# Shaping a nanobody against a winged helix-turn-helix protein

## The starting interface

The starting design is a nanobody set against a winged helix-turn-helix domain-containing protein from Planctomycetia, possibly just one domain of it. Every structure and binding outcome here comes from computation, not measurement.

Target sequence: MAKKTATVPCLTSIGETAGAIWRALSKNGPMTMTKLIKDLGEQRDQVMLGLGWLARENKIDIVEDKRSRVVSLT

Starting nanobody: QVQLVESGGALVQPGGSLRLSCAASGFPINTYLSRWYRQAPGKEREWVAGMTPARGRTSYEDSVKGRFTISRDDARNTVYLQMNSLKPEDTAVYYCNVLDDDEYWGQGTQVTVSS

The two are predicted to dock like this:
């Protein structure tokens, strides 16, 4: 599933998105997932991959609160 | 119509304390992610503290941990920032912010800590 063809290596692209997410959370504090995606201006699927990268590294916490998902740095 | 009104900003001496208030109208405050930001002259706005909607989980920027406390009074529809052990570098305009699908900002309240 993660072996889709791209013009940029998959790992590099996801890492760059993860870095952008981390910088956004460092600057803005906790964000709803919707606001994070909107501010980054990337496709939702790509942002989800970056979030997964950061979650695997234990760098973020994602809390579901009613209908909102809140992303914050650990 | 949604409004956020901050109050409580003042001039205090180093080591002093202040409590900022952010009164919300037009919506229940506990349905939004609540955040405090600050902006010192000539610097970028920086995040200070946050509180999740219903569960009320708190988070803080490293330089204020242990000194500042965000809290919420749902009955008064108000978010607070208790600031203790204030330092000159805490001097800034403090802004209340709420976020869900929409984002709203207060007008800001000035906190000045004299050296």
């Amino acid at each position: 599933m993660a072996k889709k063809t791209a013009t940029v290596p998959c790992l590099t692209s996801i890492g760059e998105t993860a870095g952008a997410i981390w910088r956004a959370l460092s600057k803005n504090g906790p964000m709803t997932m919707t606001k994070l995606i909107k501010d980054l201006g990337e496709q939702r699927d790509q942002v989800m991959l970056g979030l997964g990268w950061l979650a695997r590294e234990n760098k973020i916490d994602i809390v579901e609160d009613k209908r909102s998902r809140v992303v914050s740095l650990t | 119509q949604v409004q956020l009104v901050e109050s409580g900003g003042a001039l205090v001496q180093p080591g002093g304390s202040l409590r900022l208030s952010c009164a919300a109208s037009g919506f229940p405050i506990n349905t939004y992610l609540s955040r405090w930001y600050r902006q010192a002259p000539g610097k970028e706005r920086e995040w200070v503290a946050g509180m999740t909607p219903a569960r009320g989980r708190t988070s803080y920027e490293d330089s204020v941990k242990g000194r500042f406390t965000i809290s919420r009074d749902d009955a008064r529809n108000t978010v607070y920032l208790q600031m203790n052990s204030l330092k000159p570098e805490d001097t800034a305009v403090y802004y209340c912010n709420v976020l869900d699908d929409d984002e709203y900002w207060g007008q800001g309240t000035q906190v000045t800590v004299s050296s």

Numbering runs sequentially along each chain, without an antibody scheme.

In CDR1, the binder's Leu33 rests on the target's Pro30, Met31 and Val70, and its Arg35 hydrogen-bonds to the Pro30 backbone. CDR2 meets the target's Asp65 strand. From CDR3, Leu99 lies against the target's Met31, Thr32 and Lys35, while Glu103 forms a salt bridge with that lysine. Framework residues Tyr37, Glu44, Arg45 and Trp47 cover the target from Lys27 to Pro30.

Replacements are always in the binder. Each variant is made from, and compared with, the current lead: the starting design until a variant displaces it.

## The CDR loops, from the target's Pro30 to Asp65

Does glutamate in place of Leu99 make a better binder than the current lead?

Prediction: No, a far poorer one. Leucine covers the target's Met31, Thr32 and Lys35, whereas the variant finds no reliable pose. Despite the neighboring lysine, this spot seems to favor nonpolar packing over charge.

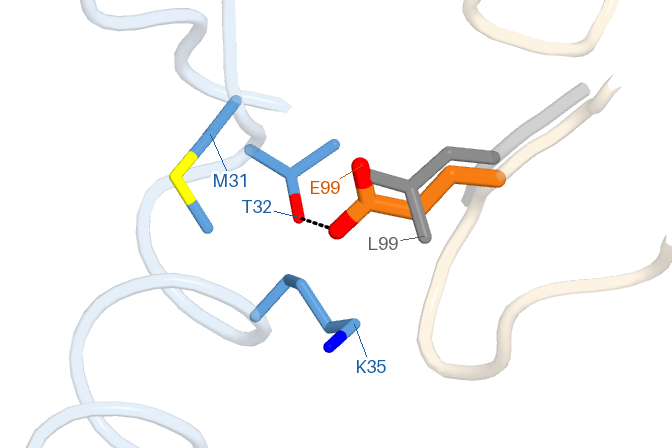
Glutamate in place of Leu99 near the target's Met31, Thr32 and Lys35, with the old side chain gray, the new orange and target residues blue. In every panel, a dashed line is a polar contact in that particular model; the text goes by what most predictions agree on, which may be fewer bonds.

Does aspartate in place of Leu33 compromise binding?

Prediction: Yes, severely. Leucine sits on the target's nonpolar Pro30, Met31 and Val70, where burying a carboxylate is probably costly. The variant cannot be placed with confidence.

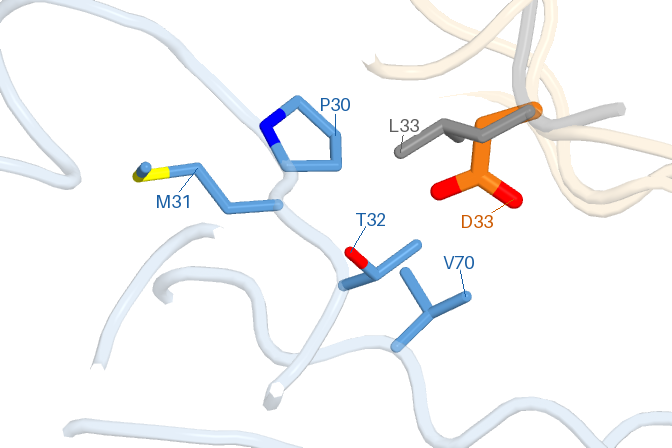
Aspartate in place of Leu33, overlaid on the earlier pose by the target's Pro30, Met31 and Val70.

With arginine in place of Pro53, isoleucine in place of Leu99 and alanine in place of Asp100, is binding stronger or weaker?

Prediction: Much weaker. In the current lead, Pro53 leans on the target's Asp65, Leu99 covers its patch and Asp100 grazes the target's Thr32. No dependable pose emerges, and no single replacement can be blamed.

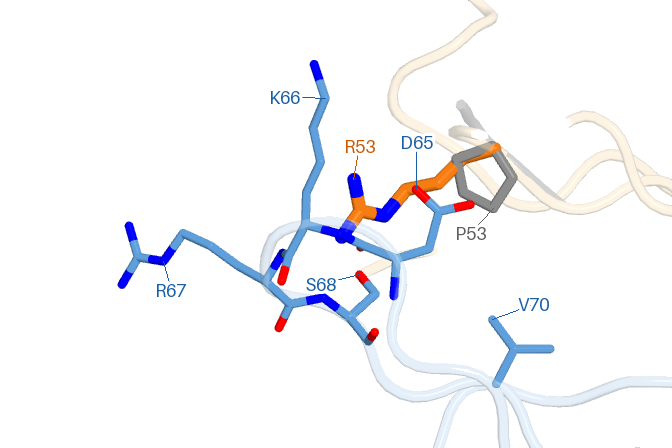
Arginine in place of Pro53, overlaid on the earlier pose by the target's Asp65, Lys66 and Arg67.

Does leucine in place of Pro53 give a better binder?

Prediction: No, a much poorer one. Proline fits against the target's Asp65, but with leucine the pose is uncertain. A bulkier side chain may lack room here.

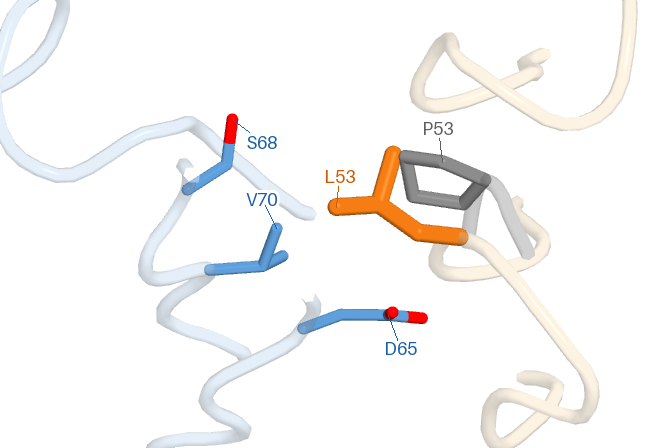
Leucine in place of Pro53 near the target's Asp65, Ser68 and Val70.

Does glycine in place of Leu33 harm binding?

Prediction: Yes, greatly, and no convincing pose remains. Glycine adds no charge but offers the target's Pro30, Met31 and Val70 no side chain, suggesting that the packing itself matters.

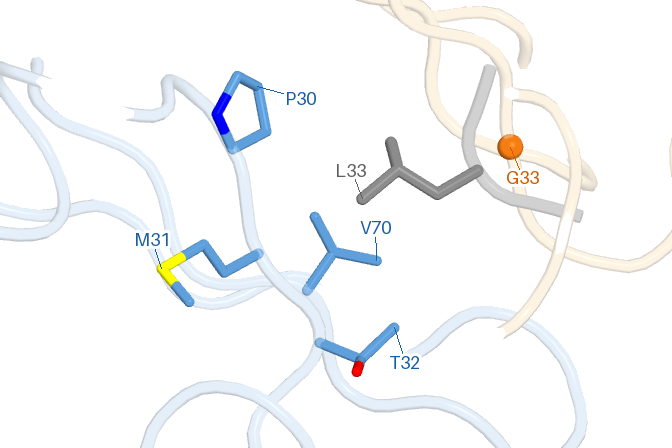
Glycine in place of Leu33, overlaid on the earlier pose by the target's Pro30, Met31 and Val70.

Do methionine in place of Arg35, lysine in place of Ser59 and histidine in place of Asp100 make binding stronger or weaker?

Prediction: Far weaker, with no trustworthy pose. Methionine cannot make arginine's hydrogen bond to the target's Pro30 backbone, while the old Ser59 and Asp100 only brush the target. The lost bond is a plausible but unisolated cause.

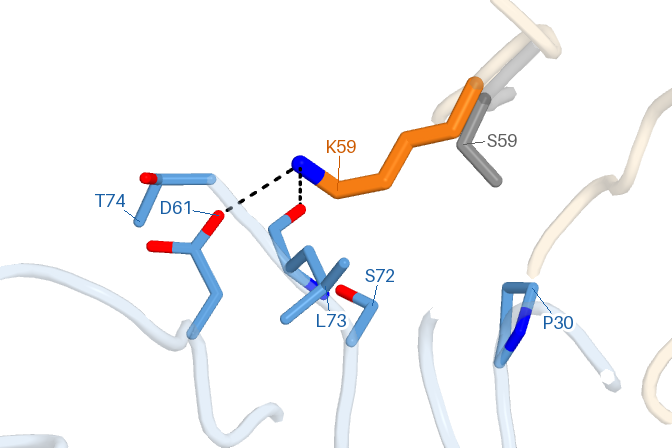
Lysine in place of Ser59 near the target's Pro30, Asp61 and Ser72.

Is the variant with glutamate in place of Arg35 a better binder?

Prediction: No, it is far poorer, and its placement is unresolved. Arginine donates a hydrogen bond to the target's Pro30 backbone. Glutamate is an acceptor and reverses the charge, which likely explains the loss.

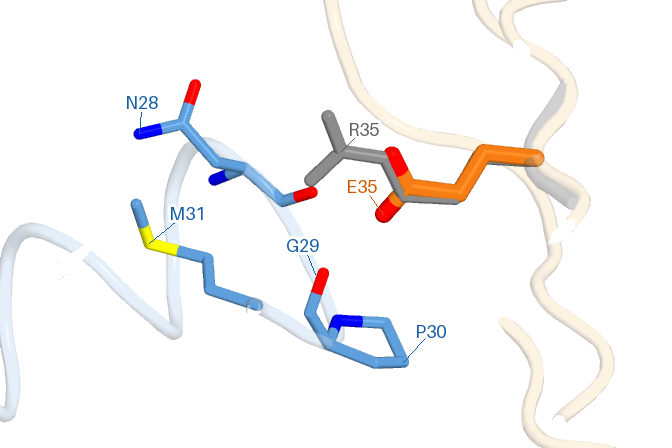
Glutamate in place of Arg35, overlaid on the earlier pose by the target's Asn28, Gly29 and Pro30.

Does alanine in place of Leu99 compromise binding?

Prediction: Yes, heavily, leaving no credible pose. Alanine is nonpolar but probably too short to span the target's Met31, Thr32 and Lys35 as leucine does.

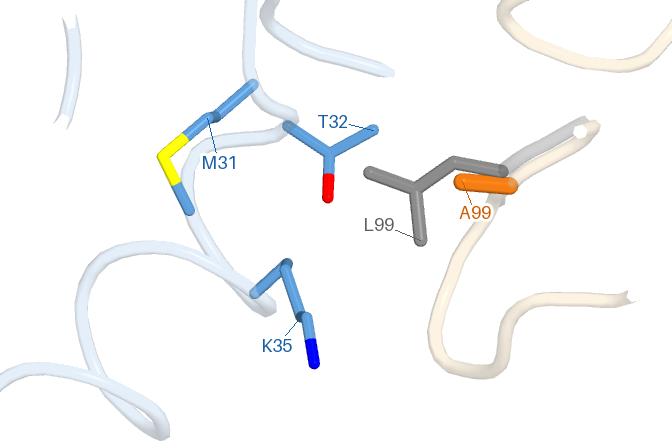
Alanine in place of Leu99 near the target's Met31, Thr32 and Lys35.

With phenylalanine in place of Leu33, valine in place of Arg35 and asparagine in place of Arg55, is binding stronger or weaker?

Prediction: Weaker, and the pose shifts. Phe33 keeps the target's Pro30 and Val70, trades Met31 for Val63 and Ser72, and makes a backbone hydrogen bond to Asp65. Val35 and Asn55 lose the arginines' bonds to the target's Pro30 and Asp65.

The binder's Thr31 and Tyr32 reach the target's Lys66–Arg67 loop, but its Tyr37, Glu44 and Leu99 lose contacts with Asn28, Lys27 and Thr32, respectively. The gains apparently fail to repay the losses.

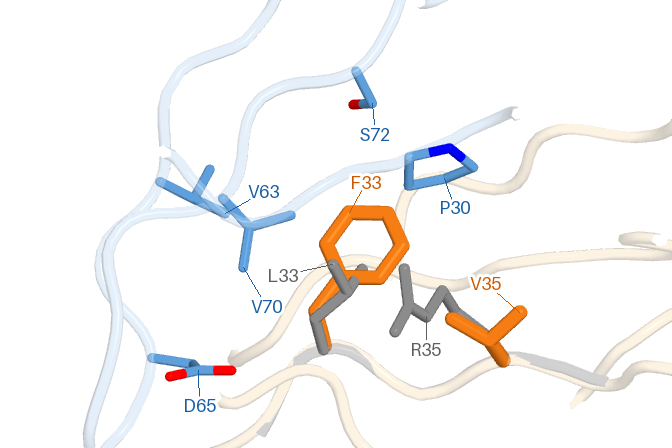
Phenylalanine in place of Leu33 and valine in place of Arg35 near the target's Pro30, Val63 and Val70, with the old binder overlaid on the new pose.

## CDR2 and the target's Asp65 strand

Does isoleucine in place of Pro53 make a better binder?

Prediction: No, a far poorer one. Proline's fit against the target's Asp65 gives way to an uncertain pose. As with leucine, crowding is a reasonable guess.

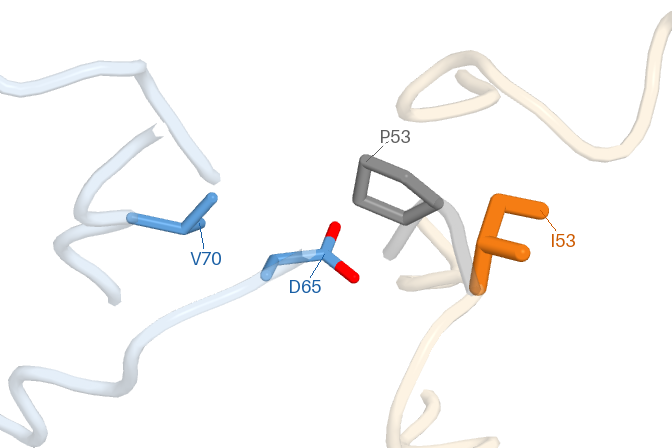
Isoleucine in place of Pro53 near the target's Asp65 and Val70.

Do threonine in place of Pro28, serine in place of Pro53 and histidine in place of Arg57 compromise binding?

Prediction: No, they improve it, and this variant becomes the current lead. Where proline only packs, Ser53 hydrogen-bonds to the target's Asp65 through both backbone and side chain. Proline lacks the backbone NH for such a bond.

His57 settles on the target's Val63, which arginine only skims, and the binder's Thr52 gains packing on Val70. Binder position 28 makes no lasting contact either way. The credit belongs to the set.

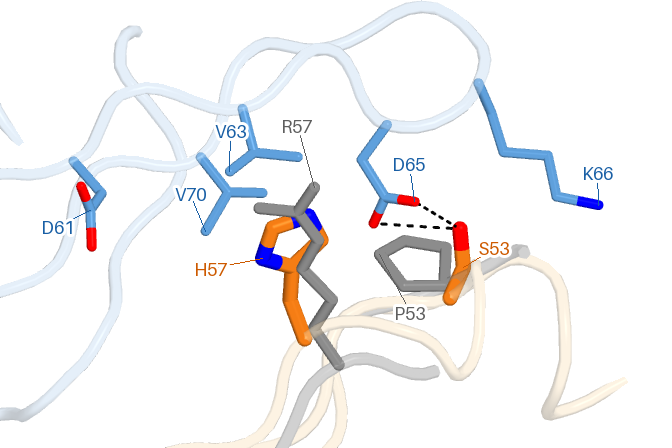
Serine in place of Pro53 and histidine in place of Arg57 near the target's Val63, Asp65 and Val70.

With aspartate in place of Ala54, is binding stronger or weaker?

Prediction: Stronger, making this the current lead. The backbone hydrogen bond to the target's Asp65 persists, and the binder's His57 gains one to Asp61. The new carboxylate sits near the like-charged Asp65, so local contacts do not readily explain the gain.

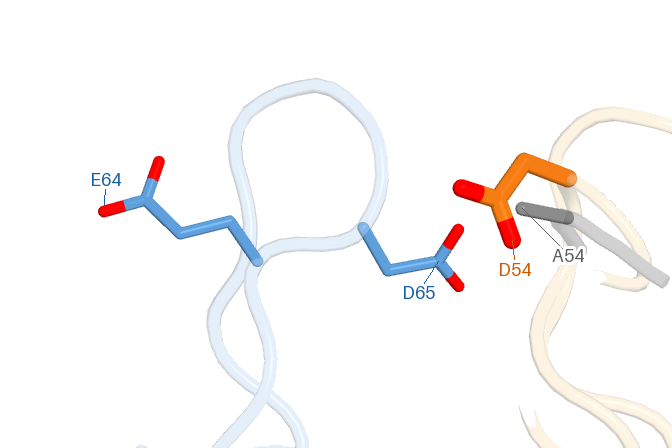
Aspartate in place of Ala54 near the target's Glu64 and Asp65.

Does threonine in place of Ser53 give a better binder?

Prediction: No, a poorer one. Threonine keeps serine's hydrogen bonds to the target's Asp65 and adds packing against it. The extra methyl group may crowd a tight site.

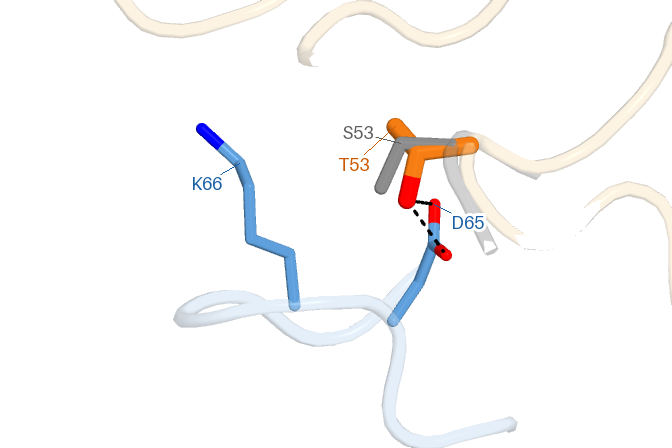
Threonine in place of Ser53 near the target's Asp65 and Lys66.

Do aspartate in place of Asn30, tyrosine in place of Arg35 and glycine in place of Ser53 harm binding?

Prediction: Yes, severely, and no reliable pose is found. The binder's Asn30 only grazes the target's Lys66, but Arg35 bonds to and packs on Pro30, and Ser53 bonds to Asp65. With all changed together, the cause stays open.

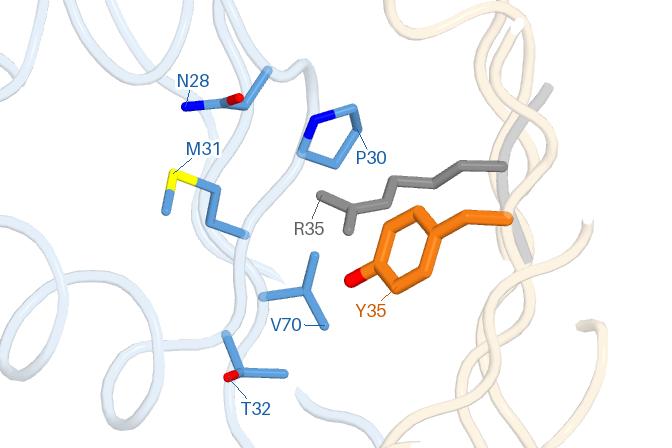
Tyrosine in place of Arg35 near the target's Asn28, Pro30 and Met31.

## Around the rim

With tyrosine in place of Ser59, is binding stronger or weaker?

Prediction: Stronger, and this becomes the current lead. Serine hardly reaches the target's Pro30, whereas tyrosine lies against both Pro30 and Ser72. Aromatic rings pack well on proline, which probably helps. The binder's Asn30 also gains a backbone hydrogen bond to the target's Lys66, while His57 loses its bond to Asp61.

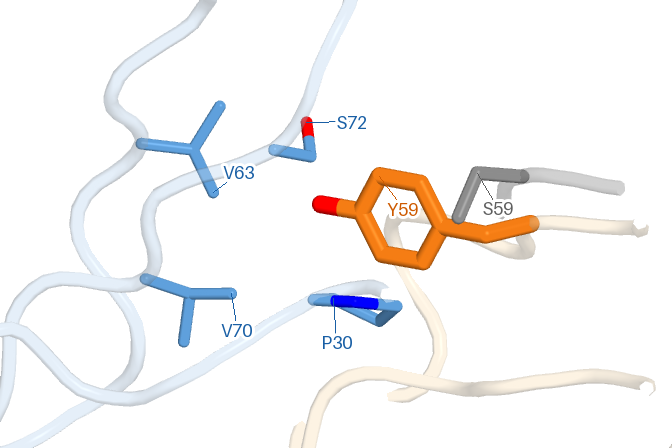
Tyrosine in place of Ser59 near the target's Pro30 and Ser72.

Does glutamate in place of Asp101 make a better binder?

Prediction: No, the two are on par, so the current lead stays. Neither CDR3 side chain holds on to the target, and the charge is unchanged.

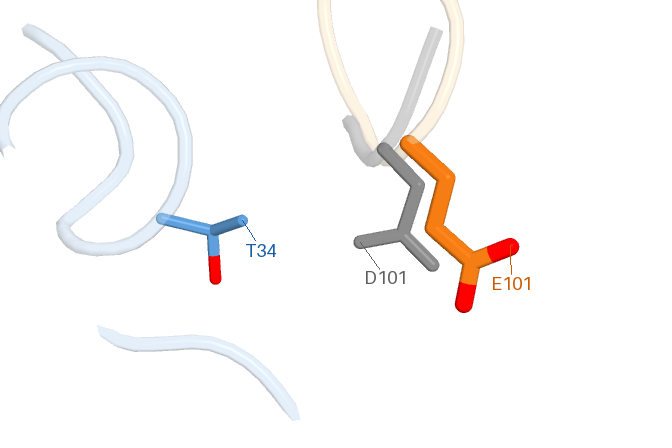
Glutamate in place of Asp101, shown with the target's Thr34.

## The CDR2 turn beside the target's Asp65 and Lys66

Do isoleucine in place of Thr31, serine in place of Thr52 and aspartate in place of Ser53 compromise binding?

Prediction: Yes, greatly. Asp53 presses a like charge against the target's Asp65 and loses serine's hydrogen bonds. Ser52 gives up threonine's packing on Asp65 and Val70, and the backbone bonds from the binder's Asn30 and Asp54 disappear.

Ile31 newly touches the target's Arg67, and the binder's Glu44 and Asp100 gain salt bridges to Lys27 and Arg67. These seemingly cannot offset the loosened CDR2, though no replacement is isolated.

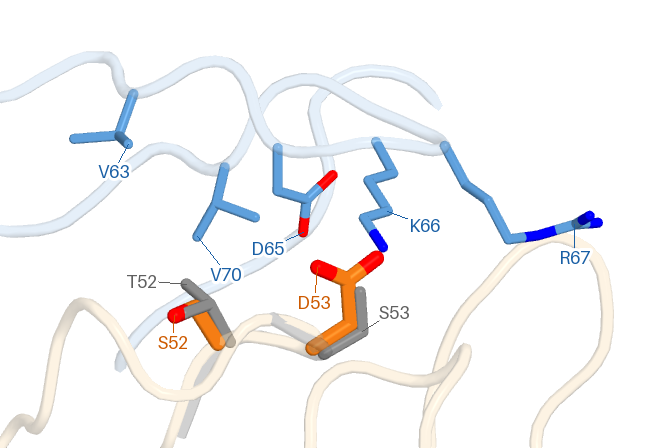
Aspartate in place of Ser53 and serine in place of Thr52 near the target's Asp65, Lys66 and Val70.

With lysine in place of Asp54, is binding stronger or weaker?

Prediction: Much weaker. Although opposite in charge to the target's Asp65, lysine merely brushes it and Lys66. The backbone bonds from binder positions 54 and 30 vanish, while Glu44 gains a salt bridge to the target's Lys27. Backbone fit seems to outweigh charge pairing here.

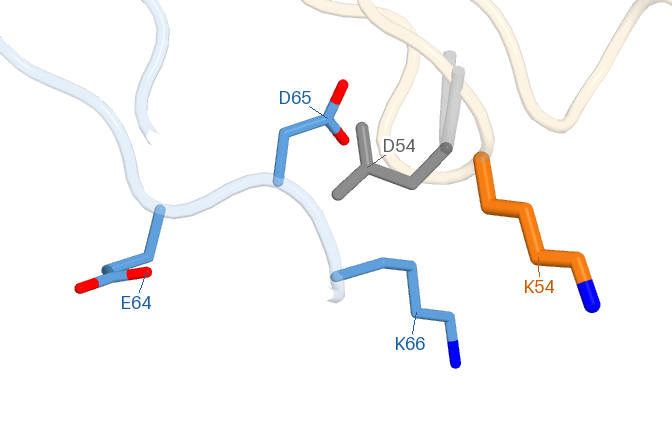
Lysine in place of Asp54 near the target's Glu64, Asp65 and Lys66.

Does alanine in place of Ser53 give a better binder?

Prediction: No, they are about equal, and the current lead stands. Alanine loses the side-chain bond to the target's Asp65 but keeps the backbone bond and packs on Lys66. The binder's Asp100 gains a salt bridge to the target's Arg67. Serine's hydroxyl therefore appears dispensable.

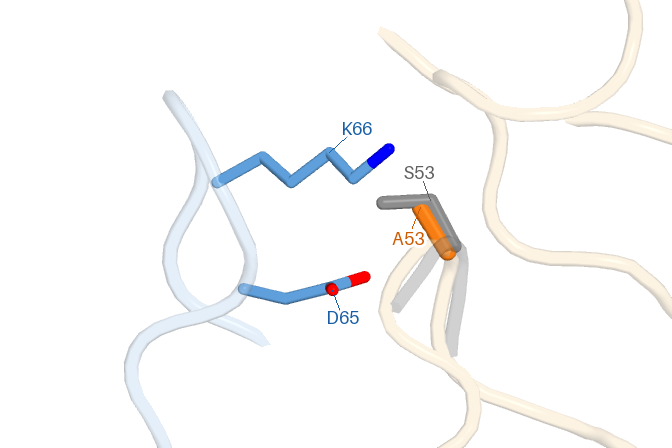
Alanine in place of Ser53 near the target's Asp65 and Lys66.

## The whole complex

The best design carries threonine in place of Pro28, serine in place of Pro53, aspartate in place of Ala54, histidine in place of Arg57 and tyrosine in place of Ser59. It is predicted to bind far better than the start, with a confidently modelled interface.

Final nanobody: QVQLVESGGALVQPGGSLRLSCAASGFTINTYLSRWYRQAPGKEREWVAGMTSDRGHTYYEDSVKGRFTISRDDARNTVYLQMNSLKPEDTAVYYCNVLDDDEYWGQGTQVTVSS

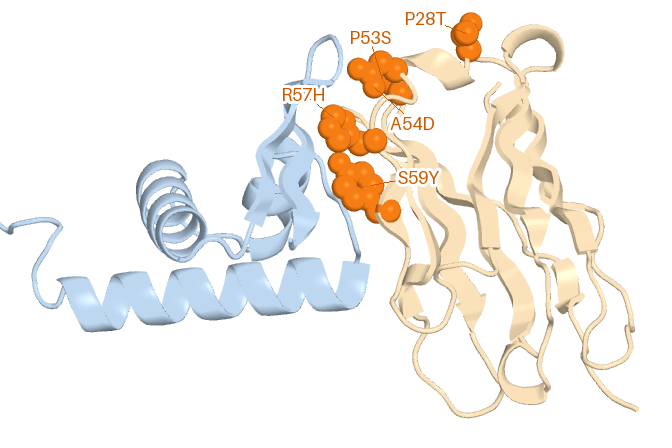
The final complex, with the target pale blue, the binder pale orange and side chains that differ from the start as orange spheres.

## What this target wants

The predictions favor leucine at binder positions 33 and 99, packing on the target's Pro30–Met31–Val70 and Thr32–Lys35 patches, and Arg35 bonding to the backbone of the target's Asn28 and Pro30. Acidic replacements fare badly at all three positions, as does shrinking either leucine. The binder's Tyr37, Trp47 and Glu103 also contribute contacts but are never varied.

In CDR2, the predictions favor backbone hydrogen bonds to the target's Asp65, with a small serine or alanine at 53 and aspartate at 54. They disfavor bulky or branched side chains at 53 and lysine at 54. Tyr59 usefully covers the target's Pro30 and Ser72, while Thr52 and His57 pack on Val70 and Val63, though neither is tested alone. Added salt bridges do not appear to make up for lost backbone bonds to the target's Asp65 and Lys66.